# Reading a two-helix binder against an ArsR-type domain, swap by swap

The target is an HTH arsR-type domain-containing protein from unclassified Candidatus Saccharibacteria, and proteins of this family typically bind DNA and regulate transcription.

Target sequence: MTKPREQFIECLPIFNALGDQTRQAILFLINEEKGLNVLQIATKIGLSRPAVSHHLRVLQDAGIIDHRKVGRERIYYFSFEKALKKMSRLVHSVETSWQSPKTNPST

Starting binder, a 64-residue minibinder: SKKAEAMLGLIHVGYAVNQELKRNSGGDDNDDEIIDAIARLLAKPVRDLLDLLDDDDDDDDDDD

The target's site is largely greasy. Its helices offer F8, F15, L18, L27, F28, L84, M87, V91, V94 and W98, and a strand adds Y77 and F78. Charged and polar residues, such as R5, Q24, N31 and E81, are scattered among them. The binder answers with two helices. On helix 1, M7, L8, L10, I11, V17 and L21 face the target; on helix 2, I35, I38, A39, L42, V46, L49 and L50 do. The binder's D31 adds a salt bridge to the target's R5.

Both the structures and the outcomes below are computed, judged at the binding interface, and nothing here has been measured. Each design is compared with the running best, which at first is the starting binder.

1. Can I to V at position 11 together with I to T at position 38 be regarded as beneficial for engagement of the target? No, the pair is predicted to be inconsequential, and the running best stays. On helix 1, V11 still touches the target's L18 and L27 and adds Q24. On helix 2, T38 keeps F8 and F15, as I38 did. Both new side chains are slightly smaller, yet they probably still fill enough of the same space.

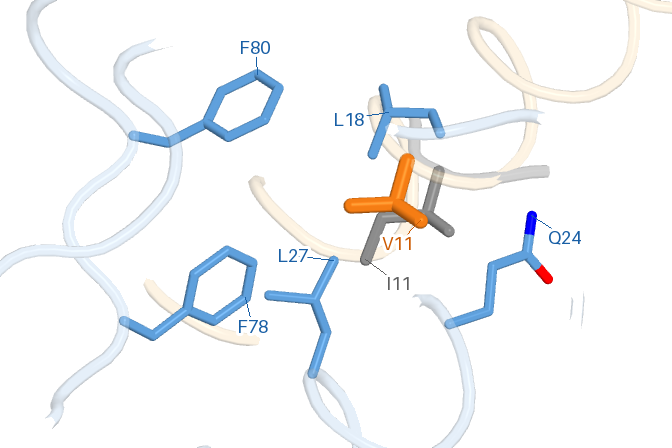
I to V at position 11, near the target's L18, Q24, L27, F78 and F80, with the old side chain gray, the new one orange and the target's residues blue. Only one of the repeated predictions is pictured each time, with dashes for its possible hydrogen bonds; the text goes by what most predictions agree on, which may be fewer bonds.

2. Does L to K at position 8 with I to V at position 35 give this binder better affinity for the target than the running best has? No, about equal affinity is predicted, so the starting binder remains the one to beat. K8, on helix 1, still lies against the target's F28 and gains a salt bridge with E32. V35, on helix 2, keeps P4 and F8 but loses R5. The new charge pairing may offset the smaller contact at 35, though the two effects cannot be separated.

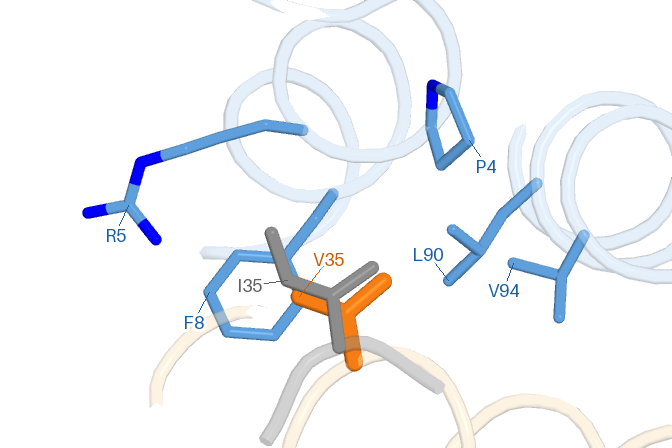
I to V at position 35, near the target's P4, R5, F8, L90 and V94.

3. If we swap in the variant with L to V at position 10, N to A at position 18 and A to L at position 39, does the binder hold onto the target any differently? Yes, it is predicted to lose hold by a wide margin, and the running best stays. Before, L10 met the target's F80 and M87, N18 met F15 and G19, and A39 met V94. The new complex is not modelled with confidence, so its contacts can't be read, and no one swap can be blamed.

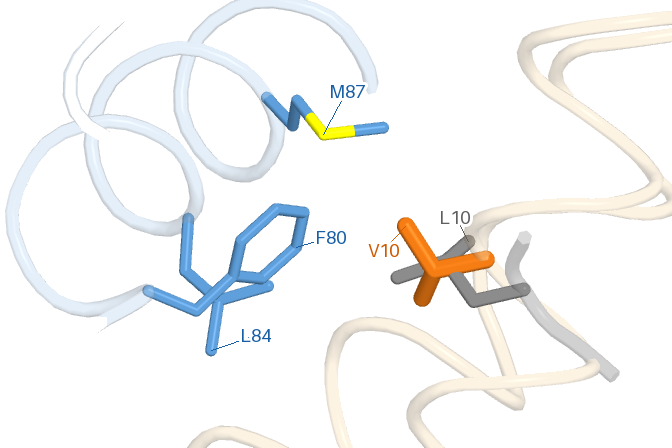
L to V at position 10, near the target's F80, L84 and M87.

4. Can L to D at position 10 combined with Y to W at position 15 be regarded as beneficial for engagement of the target? No, the combination is predicted to be strongly detrimental, and it is not carried forward. Both positions are on helix 1, where L10 sat against the target's F80 and M87 and Y15 against G19 and Q24. Again the new pose is too uncertain to read. A charged D where a greasy L met greasy residues is a likely contributor, but W15 changed too.

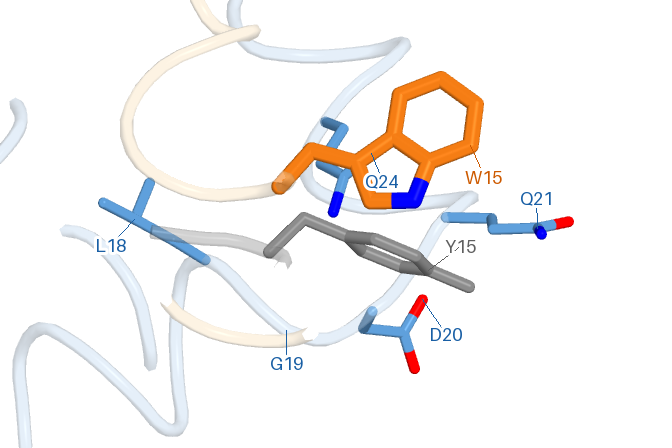
Y to W at position 15, near the target's L18, G19, D20, Q21 and Q24.

5. Does I to A at position 35 with R to Y at position 47 give the binder better affinity than the running best has? No, plainly poorer affinity is predicted, and the starting binder still leads. Both swaps are on helix 2. A35 keeps the target's P4 and F8 but drops R5. R47 had no steady contact, whereas Y47 reaches V91 and hydrogen-bonds to E95. Over on helix 1, I11 loses L18 and L27. The small A35 probably fills less space, and what Y47 gains does not make up the difference.

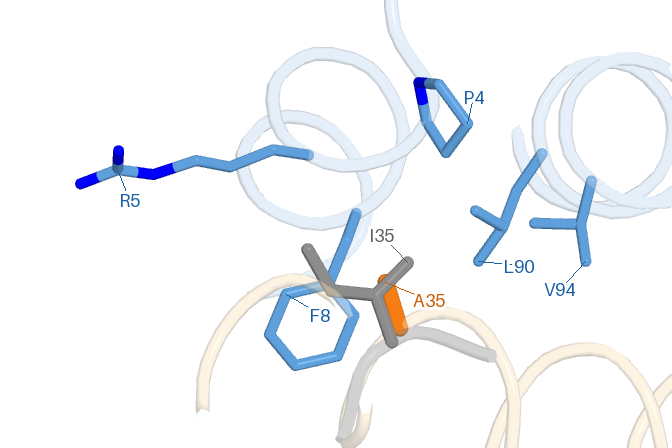
I to A at position 35, near the target's P4, R5, F8, L90 and V94.

6. If we swap in the variant with L to F at position 21, A to K at position 39 and L to M at position 42, does the binder hold on any differently? Yes, it is predicted to lose hold badly, so the running best is unchanged. L21, on helix 1, had touched the target's F8 and F15; on helix 2, A39 had touched V94, and L42 had touched F15 and M87. No trustworthy new pose emerges. A long, charged K beside greasy V94 may be part of the trouble, but three swaps are tangled together.

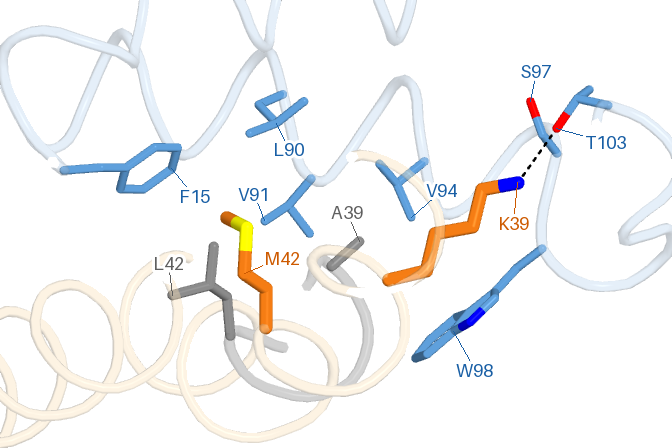
L to M at position 42 and A to K at position 39, near the target's F15, L90, V91, V94, S97, W98 and T103.

7. Can M to L at position 7, L to M at position 8 and D to R at position 36 together be regarded as beneficial for engagement of the target? Yes, the trio is predicted to be beneficial, and it becomes the running best. On helix 1, L7 keeps the target's F78 and adds F80, while M8 keeps F28 and adds N31. On helix 2, D36 made only marginal contact with V94 and W98, but R36 lies firmly against W98. The salt bridge from D31 to R5 disappears. The longer R probably covers more of W98, though the gain belongs to all three swaps.

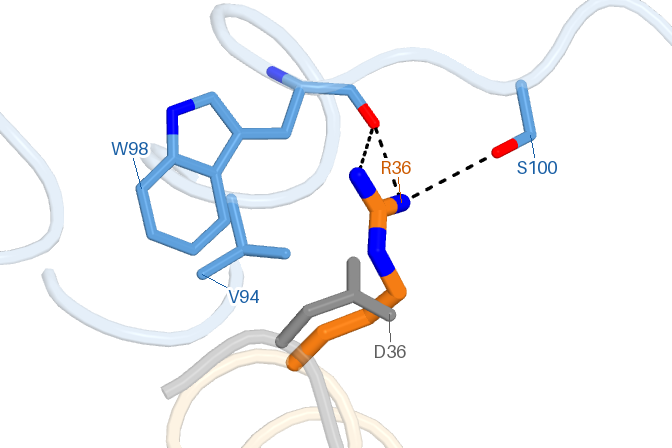
D to R at position 36, near the target's V94, W98 and S100.

8. Does L to P at position 7 with K to L at position 22 give the binder better affinity than this new running best has? No, plainly poorer affinity is predicted, and the running best stays. Both positions are on helix 1. P7 keeps the target's F78 and picks up N31 but gives up F80. K22 had only grazed G19, and L22 has no steady contact at all. The backbone hydrogen bond from I11 to Q24 also goes, which fits P being a poor helix former.

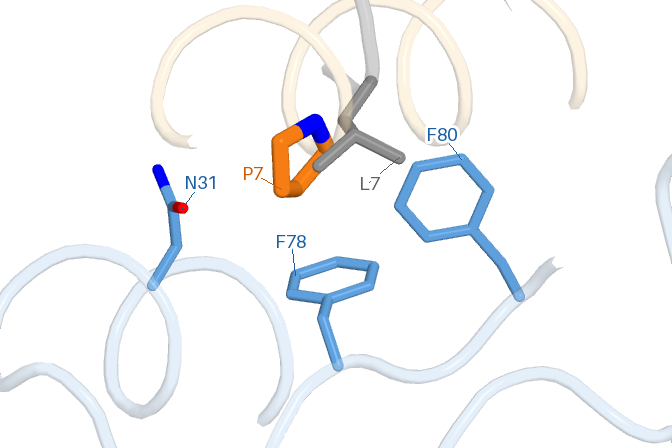
L to P at position 7, near the target's N31, F78 and F80.

9. If we swap in the variant with I to Q at position 11, G to W at position 14 and L to I at position 50, does the binder hold on any differently? Yes, it is predicted to lose hold by a wide margin, and it is set aside. On helix 1, I11 had touched the target's L18, L27, F78 and F80, while Q11 touches only F28. W14 gains F15, L18 and G19 and a hydrogen bond to L18's backbone. On helix 2, I50 keeps L84. Polar Q probably suits the greasy pocket poorly, and W14's new contacts do not rescue the design.

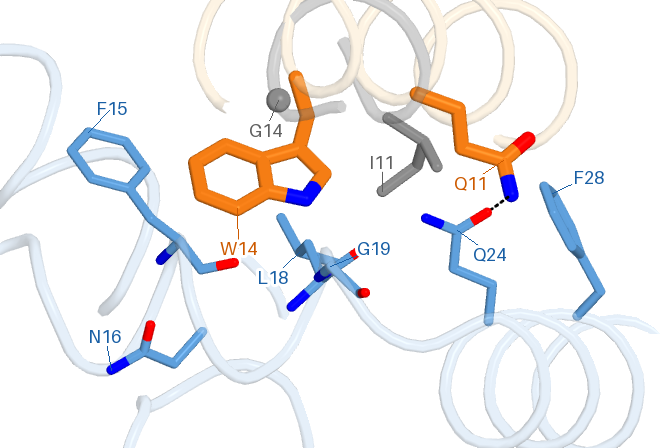
I to Q at position 11 and G to W at position 14, near the target's F15, N16, L18, G19, Q24 and F28, with the old binder laid onto the new pose.

10. Can N to H at position 18 with A to L at position 39 be regarded as beneficial for engagement of the target? No, the pair is predicted to be strongly detrimental, and the running best stays. N18, on helix 1, had hydrogen-bonded to the target's N16 and to the backbone of F15; A39, on helix 2, had rested on V94. The new pose is not reliable enough to show what replaced them. Bulkier side chains at two close-fitting spots could be the cause, but the swaps are not separated.

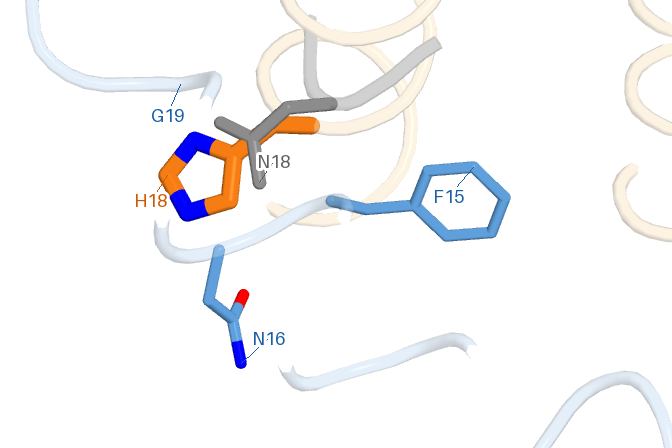
N to H at position 18, near the target's F15, N16 and G19.

11. Does S to A at position 25 with V to I at position 46 give the binder better affinity than the running best has? No, about equal affinity is predicted, so nothing is carried forward. Position 25 is in the loop between the helices and touches nothing steadily before or after. On helix 2, I46 keeps the target's L84 and S88 and adds M87. The swap trades one greasy side chain for a slightly larger one, which probably explains the small effect.

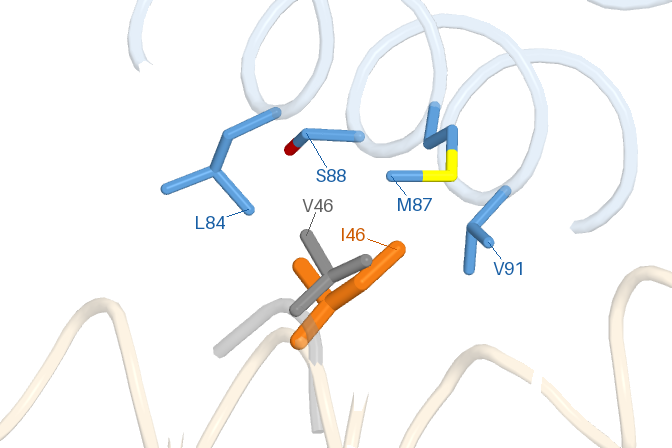
V to I at position 46, near the target's L84, M87, S88 and V91.

12. If we swap in the variant with M to H at position 8 and V to A at position 17, does the binder hold on any differently? Not really; it is predicted to hold about as before, and the running best stays. Both positions are on helix 1. H8 keeps the target's F28 but loses N31, and A17 still touches F15. Nearby, K3 gains a hydrogen bond to the backbone of F78, while A4 and I11 lose their backbone hydrogen bonds. These gains and losses may roughly cancel.

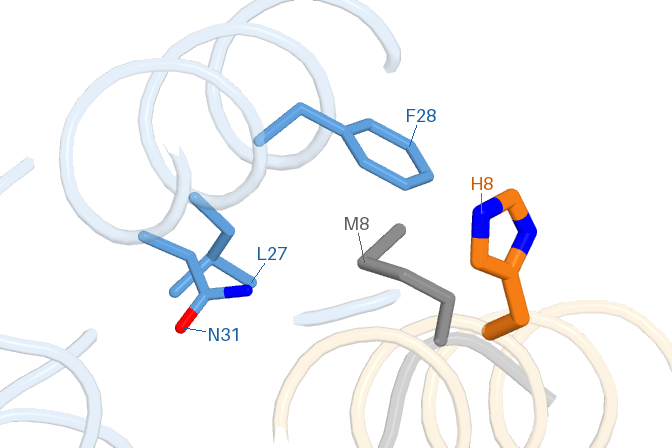
M to H at position 8, near the target's L27, F28 and N31.

13. Can A to S at position 4 with L to Y at position 50 be regarded as beneficial for engagement of the target? Yes, the pair is predicted to be beneficial, and it becomes the running best. On helix 1, A4 had reached the target's N31 through its backbone, and S4 still hydrogen-bonds to N31. On helix 2, Y50 keeps L84 and adds S88. The larger, aromatic Y probably covers more surface, but the two swaps share the credit.

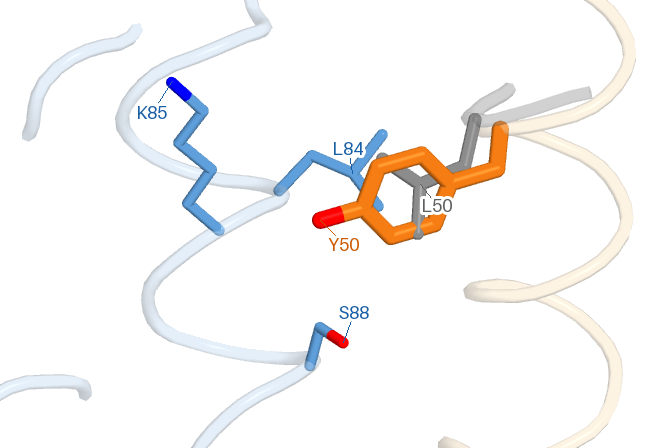
L to Y at position 50, near the target's L84, K85 and S88.

14. Does V to I at position 46 with L to I at position 53 give the binder better affinity than the running best has? No, about equal affinity is predicted, and the running best stays. On helix 2, I46 keeps the target's L84, M87 and S88 and adds V91. In the loop after it, I53 keeps F80 and E81 but loses L84. One greasy contact is gained and another lost, which may be why little changes.

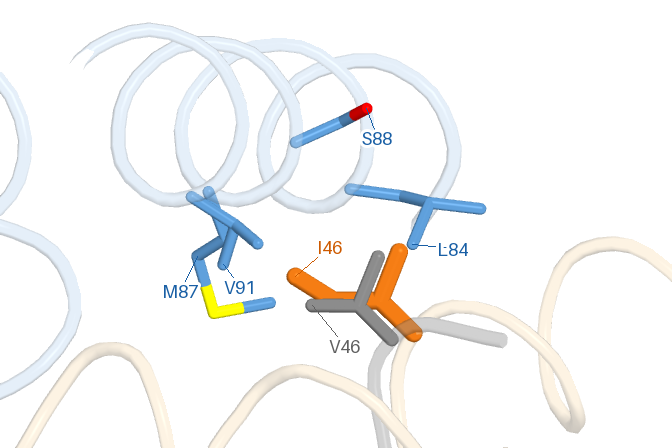
V to I at position 46, near the target's L84, M87, S88 and V91, in the later running best.

15. If we swap in the variant with A to I at position 6 and D to V at position 32, does the binder hold on any differently? Yes, it is predicted to lose hold by a wide margin, and it is not kept. A6, on helix 1, had touched the target's F78 and F80, while I6 has no steady contact. D32, on helix 2, had a salt bridge with R5 and lay on W98; V32 keeps only W98. V carries no charge to pair with R5, a likely part of the loss, but I6 may matter as much.

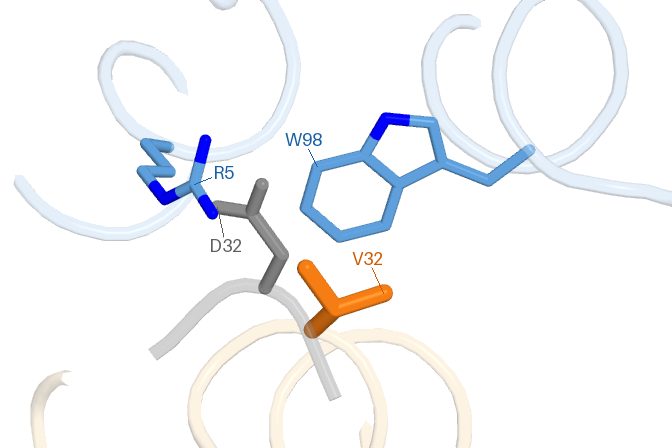
D to V at position 32, near the target's R5 and W98.

16. Can H to A at position 12 with D to R at position 62 be regarded as beneficial for engagement of the target? Yes, the pair is predicted to be beneficial, and it becomes the running best. Yet neither position, one on helix 1 and the other in the tail, touches the target steadily before or after. The one gain is I11 reaching the target's F28. The contacts do not really explain the improvement.

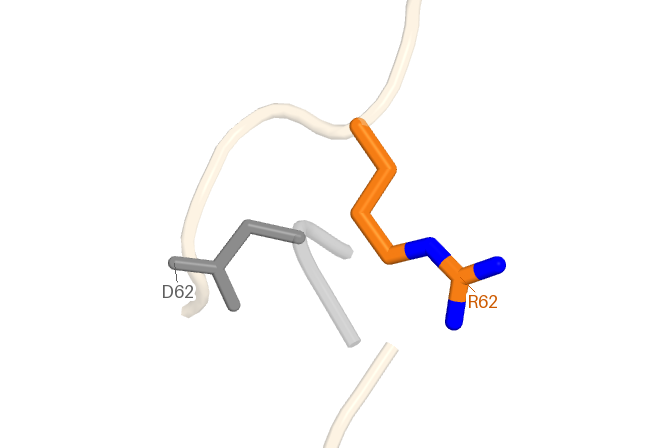
D to R at position 62, with the old binder laid onto the new pose and no target residue close enough to be drawn.

That last design is the overall best, predicted to be far better than the starting binder. It carries L7, M8 and R36, then S4 and Y50, then A12 and R62.

Final binder: SKKSEALMGLIAVGYAVNQELKRNSGGDDNDDEIIRAIARLLAKPVRDLYDLLDDDDDDDDRDD

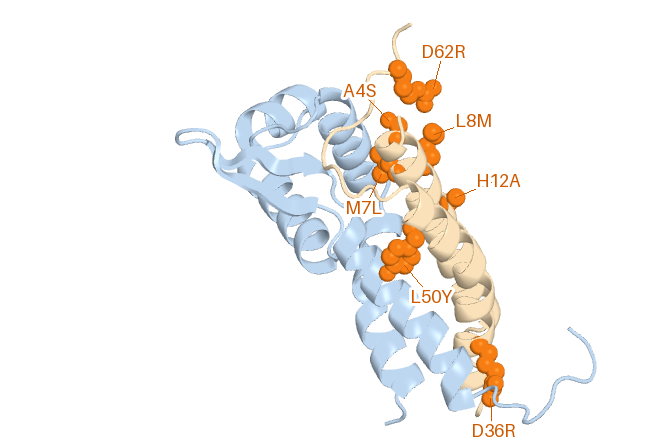
The whole final complex, with the target pale blue, the binder pale orange and the side chains that differ from the start shown as orange spheres.

What does this target want from a binder? The predictions favor two helices with greasy side chains facing its greasy surface. On helix 1, L7, L10 and I11 cover the ground around L18, L27, F28 and F78. V is tolerated at 11, but Q appears there in a much weaker design, and P at 7 in a weaker one. Position 8 is forgiving: L, K, M and H all keep F28.

On helix 2, I35, I38, L42, V46 and L49 carry the greasy contact. V at 35 and I at 46 cost little, whereas A at 35 comes with a loss. Y50 and R36 sit in improved designs, resting on L84 and S88 and on W98.

Polar contacts matter at the edges. The predictions favor keeping D32 opposite R5, N18 by the backbone of F15, and S4 beside N31. They also favor keeping A small at 6 and 39, since every larger side chain tried there came in a far weaker design. Those swaps always had company, so treat this as a caution, not a rule. The same doubt covers D or V at position 10.